# Substitutions in a nanobody designed against thioredoxin

The target, thioredoxin: MATIDVTEDTFEQTVTTDGIVIVDAWASWCGPCRAFAPTFEKASENHTDVVFAKLDTEANQGLSAALQIQSIPTLMIFREGILVYREAGALPAAALEDLIGQVKGLDMEDVKRQVAEQNNNN

The starting nanobody, numbered sequentially along the chain: QWQLVESGGGLVQAGGSLRLSCTASGFTFDIVSMGWYRQTAGNEREWVAFIINGVIPLYADSVKGRFTISRDNAKNTVYLQMNSLKPEDTAVYYCAARRAGRRERSWGQGTPVTVSS

Predicted complex (target, then binder):
């Protein structure tokens, strides 16, 4: 199983699905990004029910600015269209697997309730 | 039953401005993406601008710098401020939204925008 590329034109429809989408924001000049890429690729092979998307920040500078990406790699995870995880830095394979498990274990009815409360309070 | 309700379309001269609004009326507290598509005759709908998770604005290349999408914090309402309008912006503009956990988009009925030279 391979990762997919995401761009400004495809970002919204890629991340707002009914499943889990993990976005790896990277650039070719970024040593830590290149070191993380095999870990990301391997995880994509282990979780065929999850979309693993790569965001080339050099090719998508407008999107990167809109996402407020200030360091790379940055990992973002959306579940059911809701952004549930965002952190800069690469993860070791074991930590990435644990994180995916935690995201799969989220109580999405509670998450949706929290989102609804934030919308009402804003 | 909930709906997407658009307003603000009309006729404007090139270089002018319009502000479109879209409100998700009813029971729509779980919207993860809300924004705008547009369509010209004989063509597929093309995306224009979205707000993702209420805070991430995205714009198509053809409108960057001219259009601004914003959200009313107190309501499920988004606005599209369209400045420096060009004749090629002439289209029917459709509000679109996606709810958490749903694959399909919900669509408004569309609001026509005509930009004359």
């Amino acid at each position: 199983m391979a990762t997919i590329d995401v761009t400004e034109d495809t970002f919204e429809q890629t991340v707002t699905t009914d499943g889990i989408v993990i976005v790896d924001a990277w650039a070719s000049w970024c040593g830590p990004c290149r070191a993380f890429a095999p870990t990301f690729e391997k995880a994509s092979e282990n979780h065929t029910d999850v979309v693993f998307a790569k965001l080339d920040t050099e090719a998508n500078q407008g999107l990167s600015a809109a996402l407020q990406i200030q360091s790379i790699p940055t990992l973002m995870i959306f579940r059911e269209g809701i952004l549930v995880y965002r952190e800069a830095g690469a993860l070791p394979a074991a930590a990435l697997e644990d994180l995916i498990g935690q995201v799969k274990g989220l109580d999405m009815e509670d998450v949706k309730r929290q989102v609804a409360e934030q919308n009402n309070n804003n | 039953q909930w709906q997407l309700v658009e307003s603000g379309g009309g006729l404007v001269q090139a270089g002018g401005s319009l502000r479109l609004s879209c409100t998700a009326s009813g029971f729509t507290f779980d919207i993860v993406s809300m924004g705008w598509y547009r369509q010209t005759a004989g063509n597929e709908r093309e995306w224009v601008a979205f707000i993702i998770n209420g805070v991430i604005p995205l714009y198509a290349d053809s409108v960057k710098g001219r259009f601004t999408i914003s959200r009313d914090n107190a309501k499920n309402t988004v606005y599209l401020q369209m400045n420096s309008l060009k004749p090629e912006d002439t289209a029917v503009y459709y509000c679109a939204a996606r709810r958490a956990g749903r694959r399909e988009r919900s669509w408004g009925q569309g609001t026509p925008v005509t930009v004359s030279s």

Every structure and binding outcome described here came from computation rather than experiment.

## Step 1: V32Y

If I had to sum up the prediction for V32Y in a word, it would be worse. In the nanobody's CDR1, V32 had nestled against the target's T16, G81 and I82. With tyrosine there, the model could not place the nanobody with confidence, perhaps because the ring needed more room than that spot offered. The starting sequence remained the working design.

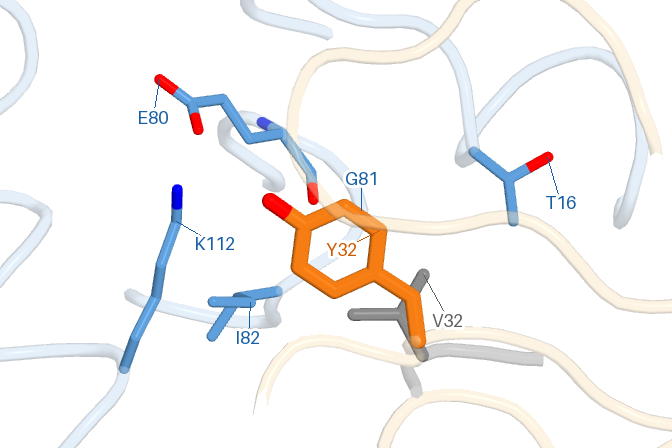
V32Y beside target T16, G81 and I82, with the old side chain in gray, the new one in orange and target residues in blue. Dashes in these pictures mark polar contacts in a single prediction; the discussion ignores those that don't recur across predictions.

## Step 2: R103Y

From what the model said, R103Y likely diminished binding. R103, in CDR3, had rested against the target's D18 and formed a salt bridge with it, and the variant had no reliable docked position. Tyrosine carries no positive charge to pair with an aspartate, which was the probable cause. The arginine stayed.

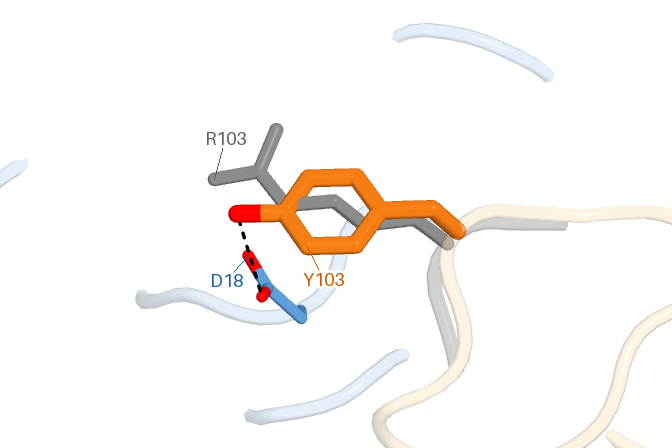
R103Y with target D18.

## Step 3: R98K and R105Y

As a result of R98K and R105Y, both in CDR3, predicted affinity was gained. K98 kept the arginine's packing against target T16 and its hydrogen bonds to that residue's side chain and backbone. Y105 traded a salt bridge with target E12 for a hydrogen bond and packing, while the nanobody's L58 lost touch with target L63. This step alone could not say which substitution helped, and both entered the working design.

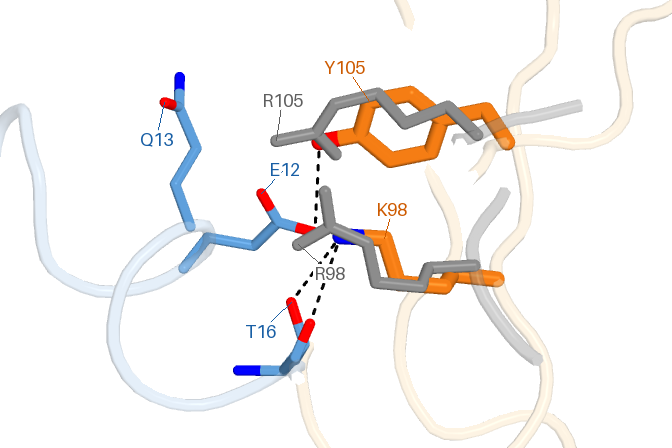
R98K and R105Y with target E12, Q13 and T16.

## Step 4: G54N

So, G54N versus the working design: the variant was predicted to bind tighter. The CDR2 glycine had made no steady contact, whereas the asparagine hydrogen-bonded to N119 on a target helix. An amide suits another amide, since each can donate and accept, and that new bond plausibly explained the gain. N54 was carried forward.

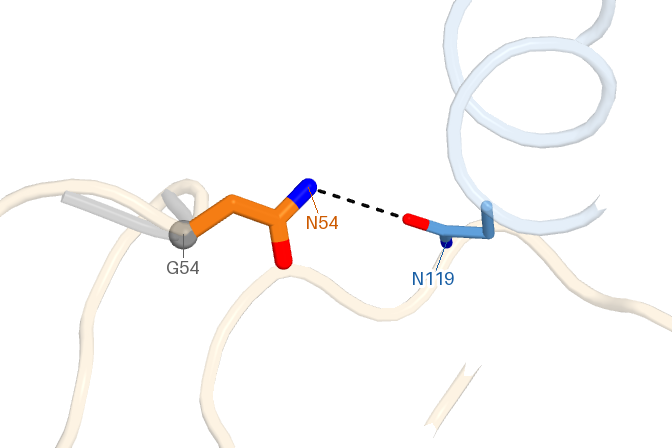
G54N with target N119.

## Step 5: V55E

Seemingly, the V55E variant's computed affinity was higher than the working design's. V55, also in CDR2, had no lasting partner, and the glutamate only grazed target A66, while the nanobody's D30 came away from target V115. These contacts did not explain the improvement. E55 joined the working design.

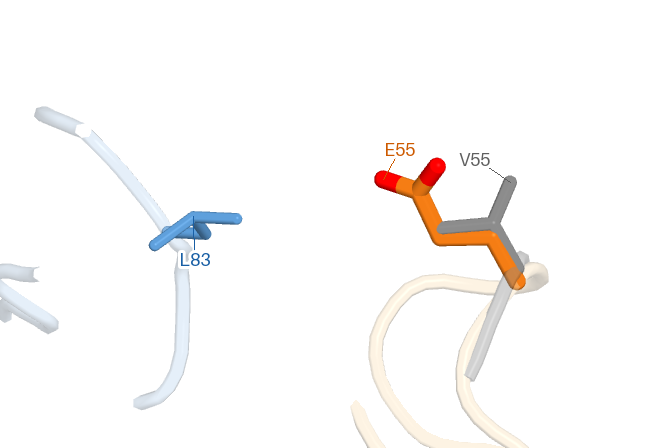
V55E with target L83.

## Step 6: V32Y and I56L

Checked in silico, V32Y with I56L looked like a major downgrade. V32 had sat against target T16, G81 and I82, and CDR2's I56 against A66 and L67 on a target helix, but no convincing complex emerged for the variant. V32Y had already hurt alone, so the effect of leucine's different branching at 56 remained unknown. Neither was kept.

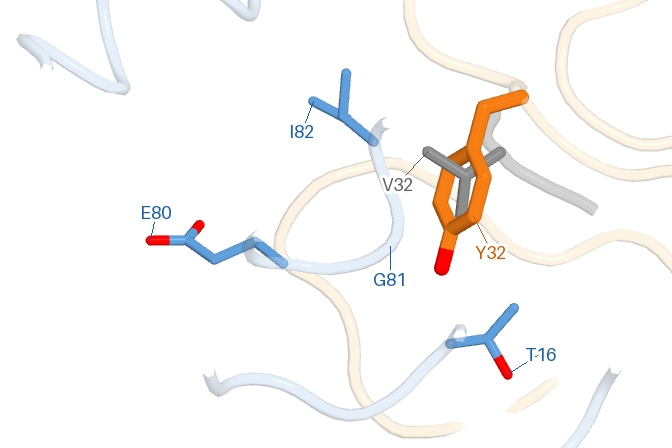
V32Y with target T16, E80, G81 and I82.

## Step 7: V32Q

Summed up briefly, the prediction for V32Q was far worse. Valine's fit against target T16, G81 and I82 gave way to a complex the model could not settle. Glutamine is flexible but longer and more polar than valine, so, taken with the tyrosine result, this suggested a site suited to a compact, nonpolar group. V32 stayed.

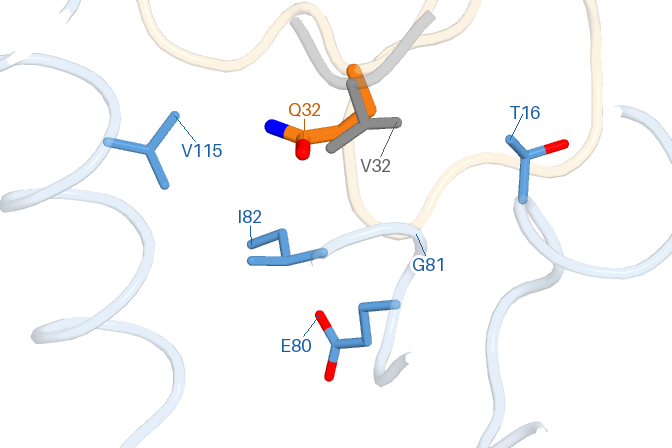
V32Q among target T16, E80, G81, I82 and V115.

## Step 8: S33R and A100H

According to the model, S33R with A100H likely diminished binding a great deal. S33 in CDR1 had hydrogen-bonded to target E12 and lain against it, while A100 in CDR3 had touched target I82 and K112. The variant's placement was too uncertain to read. Arginine might seem a natural partner for glutamate, but both substitutions added bulk where small residues met the target, and either could have caused crowding. Both were dropped.

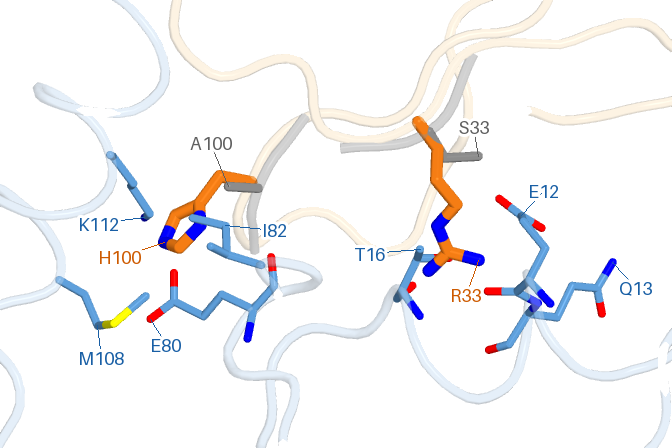
S33R and A100H, with the variant laid onto the earlier design's pose, near target E12, T16, I82 and K112.

## Step 9: S33N and Y105H

With S33N and Y105H, much of the predicted affinity was lost. The nanobody's S33 and Y105 had each packed against target E12 and hydrogen-bonded to it, and the variant yielded no trustworthy arrangement. Asparagine and histidine can also donate hydrogen bonds, so shape or reach may have been the trouble, though the blame could not be divided. The working design was unchanged.

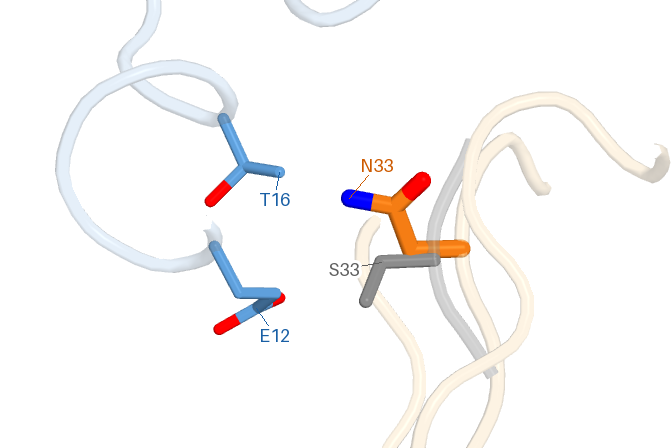
S33N with target E12 and T16.

## Step 10: L58Y

L58Y versus the working design, then: the variant bound far more weakly in the model. L58 in CDR2 had leaned on target F11 and E12. The tyrosine kept E12 and reached target E8 and L63, but gave up F11. Elsewhere, the nanobody's N53 gained contact with target I82, Y59 lost its backbone hydrogen bond to E8, and framework D61 came close to that same negatively charged glutamate. My reading was that the larger ring shifted this edge of the interface, at a cost the new packing could not repay. L58 was retained.

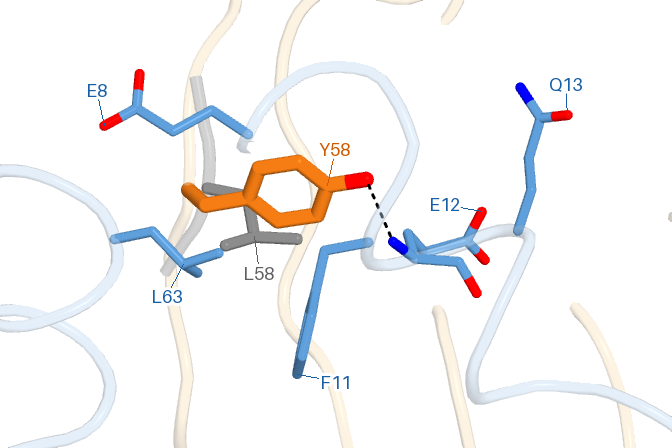
L58Y among target E8, F11, E12 and L63.

## Step 11: Y105R

Apparently, the computed affinity of the Y105R reversion was about the same as the working design's. Arginine restored the salt bridge with target E12 in place of tyrosine's hydrogen bond and packing. The nanobody's D30 regained target V115, while Y59 lost its bond to target E8 and K98 its packing against target T16. Either way of engaging E12 seemed to serve, hinting that R98K had mattered more in step 3. Y105 stayed.

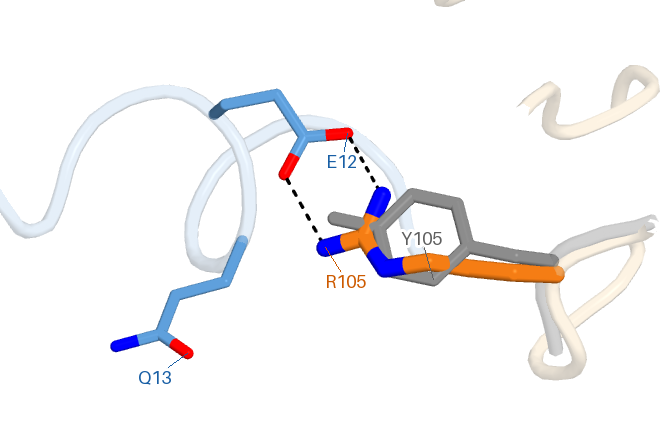
Y105R with target E12 and Q13.

## Step 12: N53W

Run in silico, N53W looked like a steep downgrade. N53 in CDR2 had hydrogen-bonded to the target backbone at G81 and L83. Tryptophan kept the G81 bond and lay against target F11, L67, F78 and L83, but the L83 backbone bond disappeared. So did the nanobody's V32 contact with target I82 and its Y59 bond to target E8. The indole probably reached that hydrophobic patch at the expense of the surrounding fit, and N53 was kept.

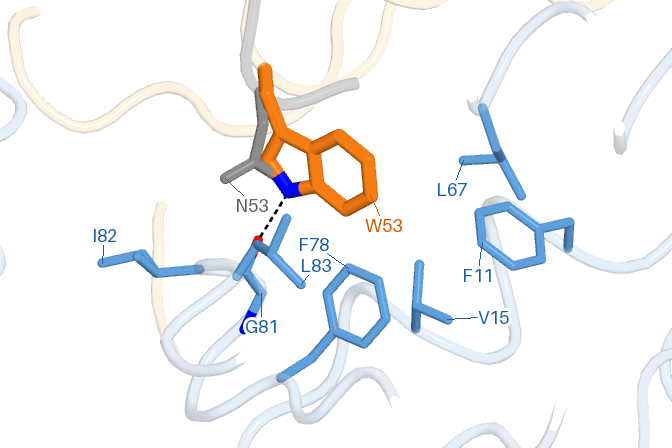
N53W among target F11, L67, F78, G81 and L83.

## Step 13: F29D and G101D

If I had to sum up F29D with G101D, the computed verdict would be much worse. F29 in CDR1 had covered target A116 and N120, and G101 in CDR3 had made a main-chain hydrogen bond with the backbone of target E80. The model found no dependable binding mode afterward. Losing the aromatic ring could have been responsible, as could replacing a flexible glycine with a carboxylate beside E80. Neither substitution was adopted.

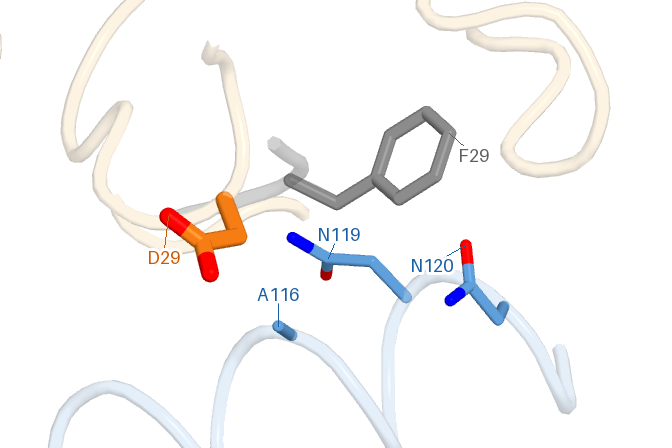
F29D with target A116, N119 and N120.

## Step 14: V32A and S33G

Going by the model, V32A with S33G likely weakened binding severely. The pair trimmed the valine that met target T16, G81 and I82 and removed the hydroxyl that bonded to target E12, leaving the complex poorly defined. Lost packing, the lost bond or a looser CDR1 could each have contributed. Shrinking these residues together was evidently no remedy for the problems of enlarging them, and V32 and S33 remained.

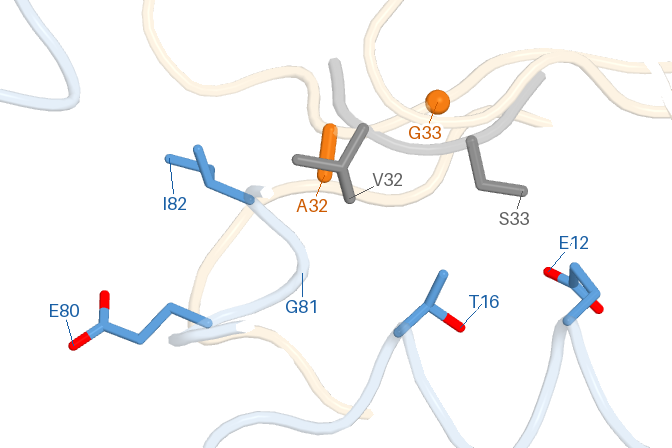
V32A and S33G with target E12, T16, G81 and I82.

## Step 15: K98R

As a result of the K98R reversion, modelled affinity was lost. Arginine preserved lysine's contacts with target T16 and added a salt bridge to target E12, and the nanobody's S33 picked up packing against T16, so the contacts did not account for the loss. Together with the neutral reversion at 105, however, this pointed to lysine as the likely source of the gain in step 3. K98 stayed.

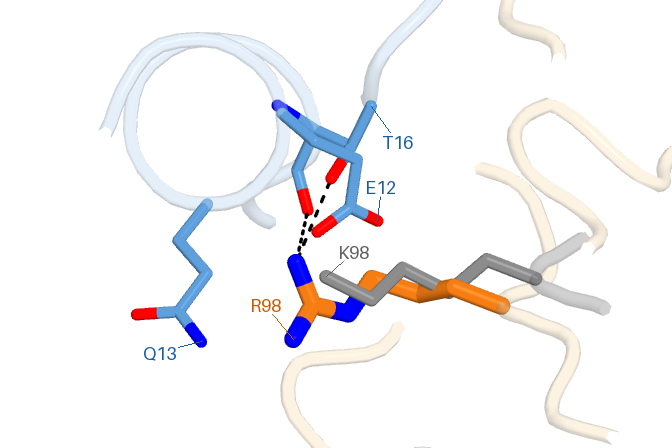
K98R with target E12, Q13 and T16.

## Step 16: K98S

So, K98S against the working design: the variant was predicted to bind far more weakly. Serine merely brushed target E12 and T16, without lysine's hydrogen bonds or close packing, and a new contact between the nanobody's L58 and target E8 did not compensate. The side chain was presumably too short to hold T16, and it was not kept.

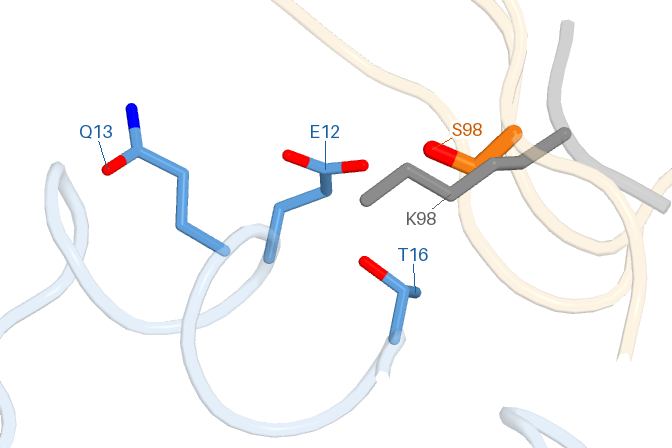
K98S with target E12, Q13 and T16.

## The final design

The best design was the one reached in step 5, carrying G54N, V55E, R98K and R105Y. It was predicted to bind far better than the starting nanobody, and its interface was modelled with confidence.

Its sequence: QWQLVESGGGLVQAGGSLRLSCTASGFTFDIVSMGWYRQTAGNEREWVAFIINNEIPLYADSVKGRFTISRDNAKNTVYLQMNSLKPEDTAVYYCAAKRAGRREYSWGQGTPVTVSS

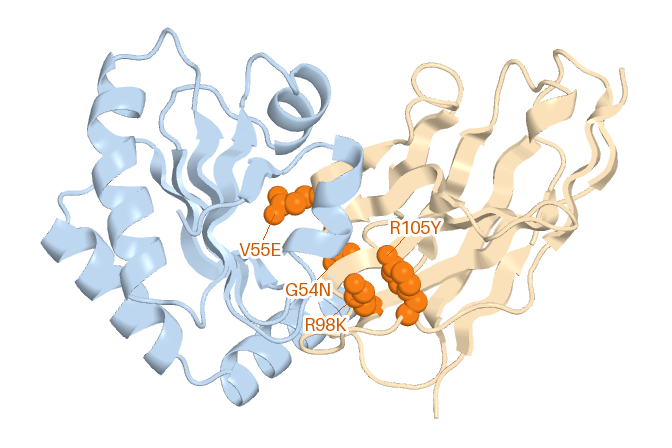
The whole final complex, with the target in pale blue, the nanobody in pale orange and the side chains that differ from the start as orange spheres.

## What thioredoxin wanted from a binder

Along the target's stretch from E8 to D18, the predictions favored a binder with lysine at 98 to hold T16, a positive arginine at 103 for D18, and leucine at 58 against F11. Target E12 accepted either tyrosine or arginine at binder position 105. Around target G81 to L83, the model preferred a compact, nonpolar valine at 32 and an asparagine at 53 to bond to the backbone. It also favored asparagine at 54 for target N119 and, for unclear reasons, glutamate at 55.

The binder's aromatic F29, aliphatic I56 and small S33, A100 and G101 looked worth keeping, although they were changed only in pairs. The predictions argued against extra bulk at 32, 53 and 58, trimming 32 and 33 together, a short side chain at 98, and losing the charge at 103. Added contacts were no guarantee either: tryptophan at 53 and arginine at 98 both made new ones, and both lowered predicted affinity.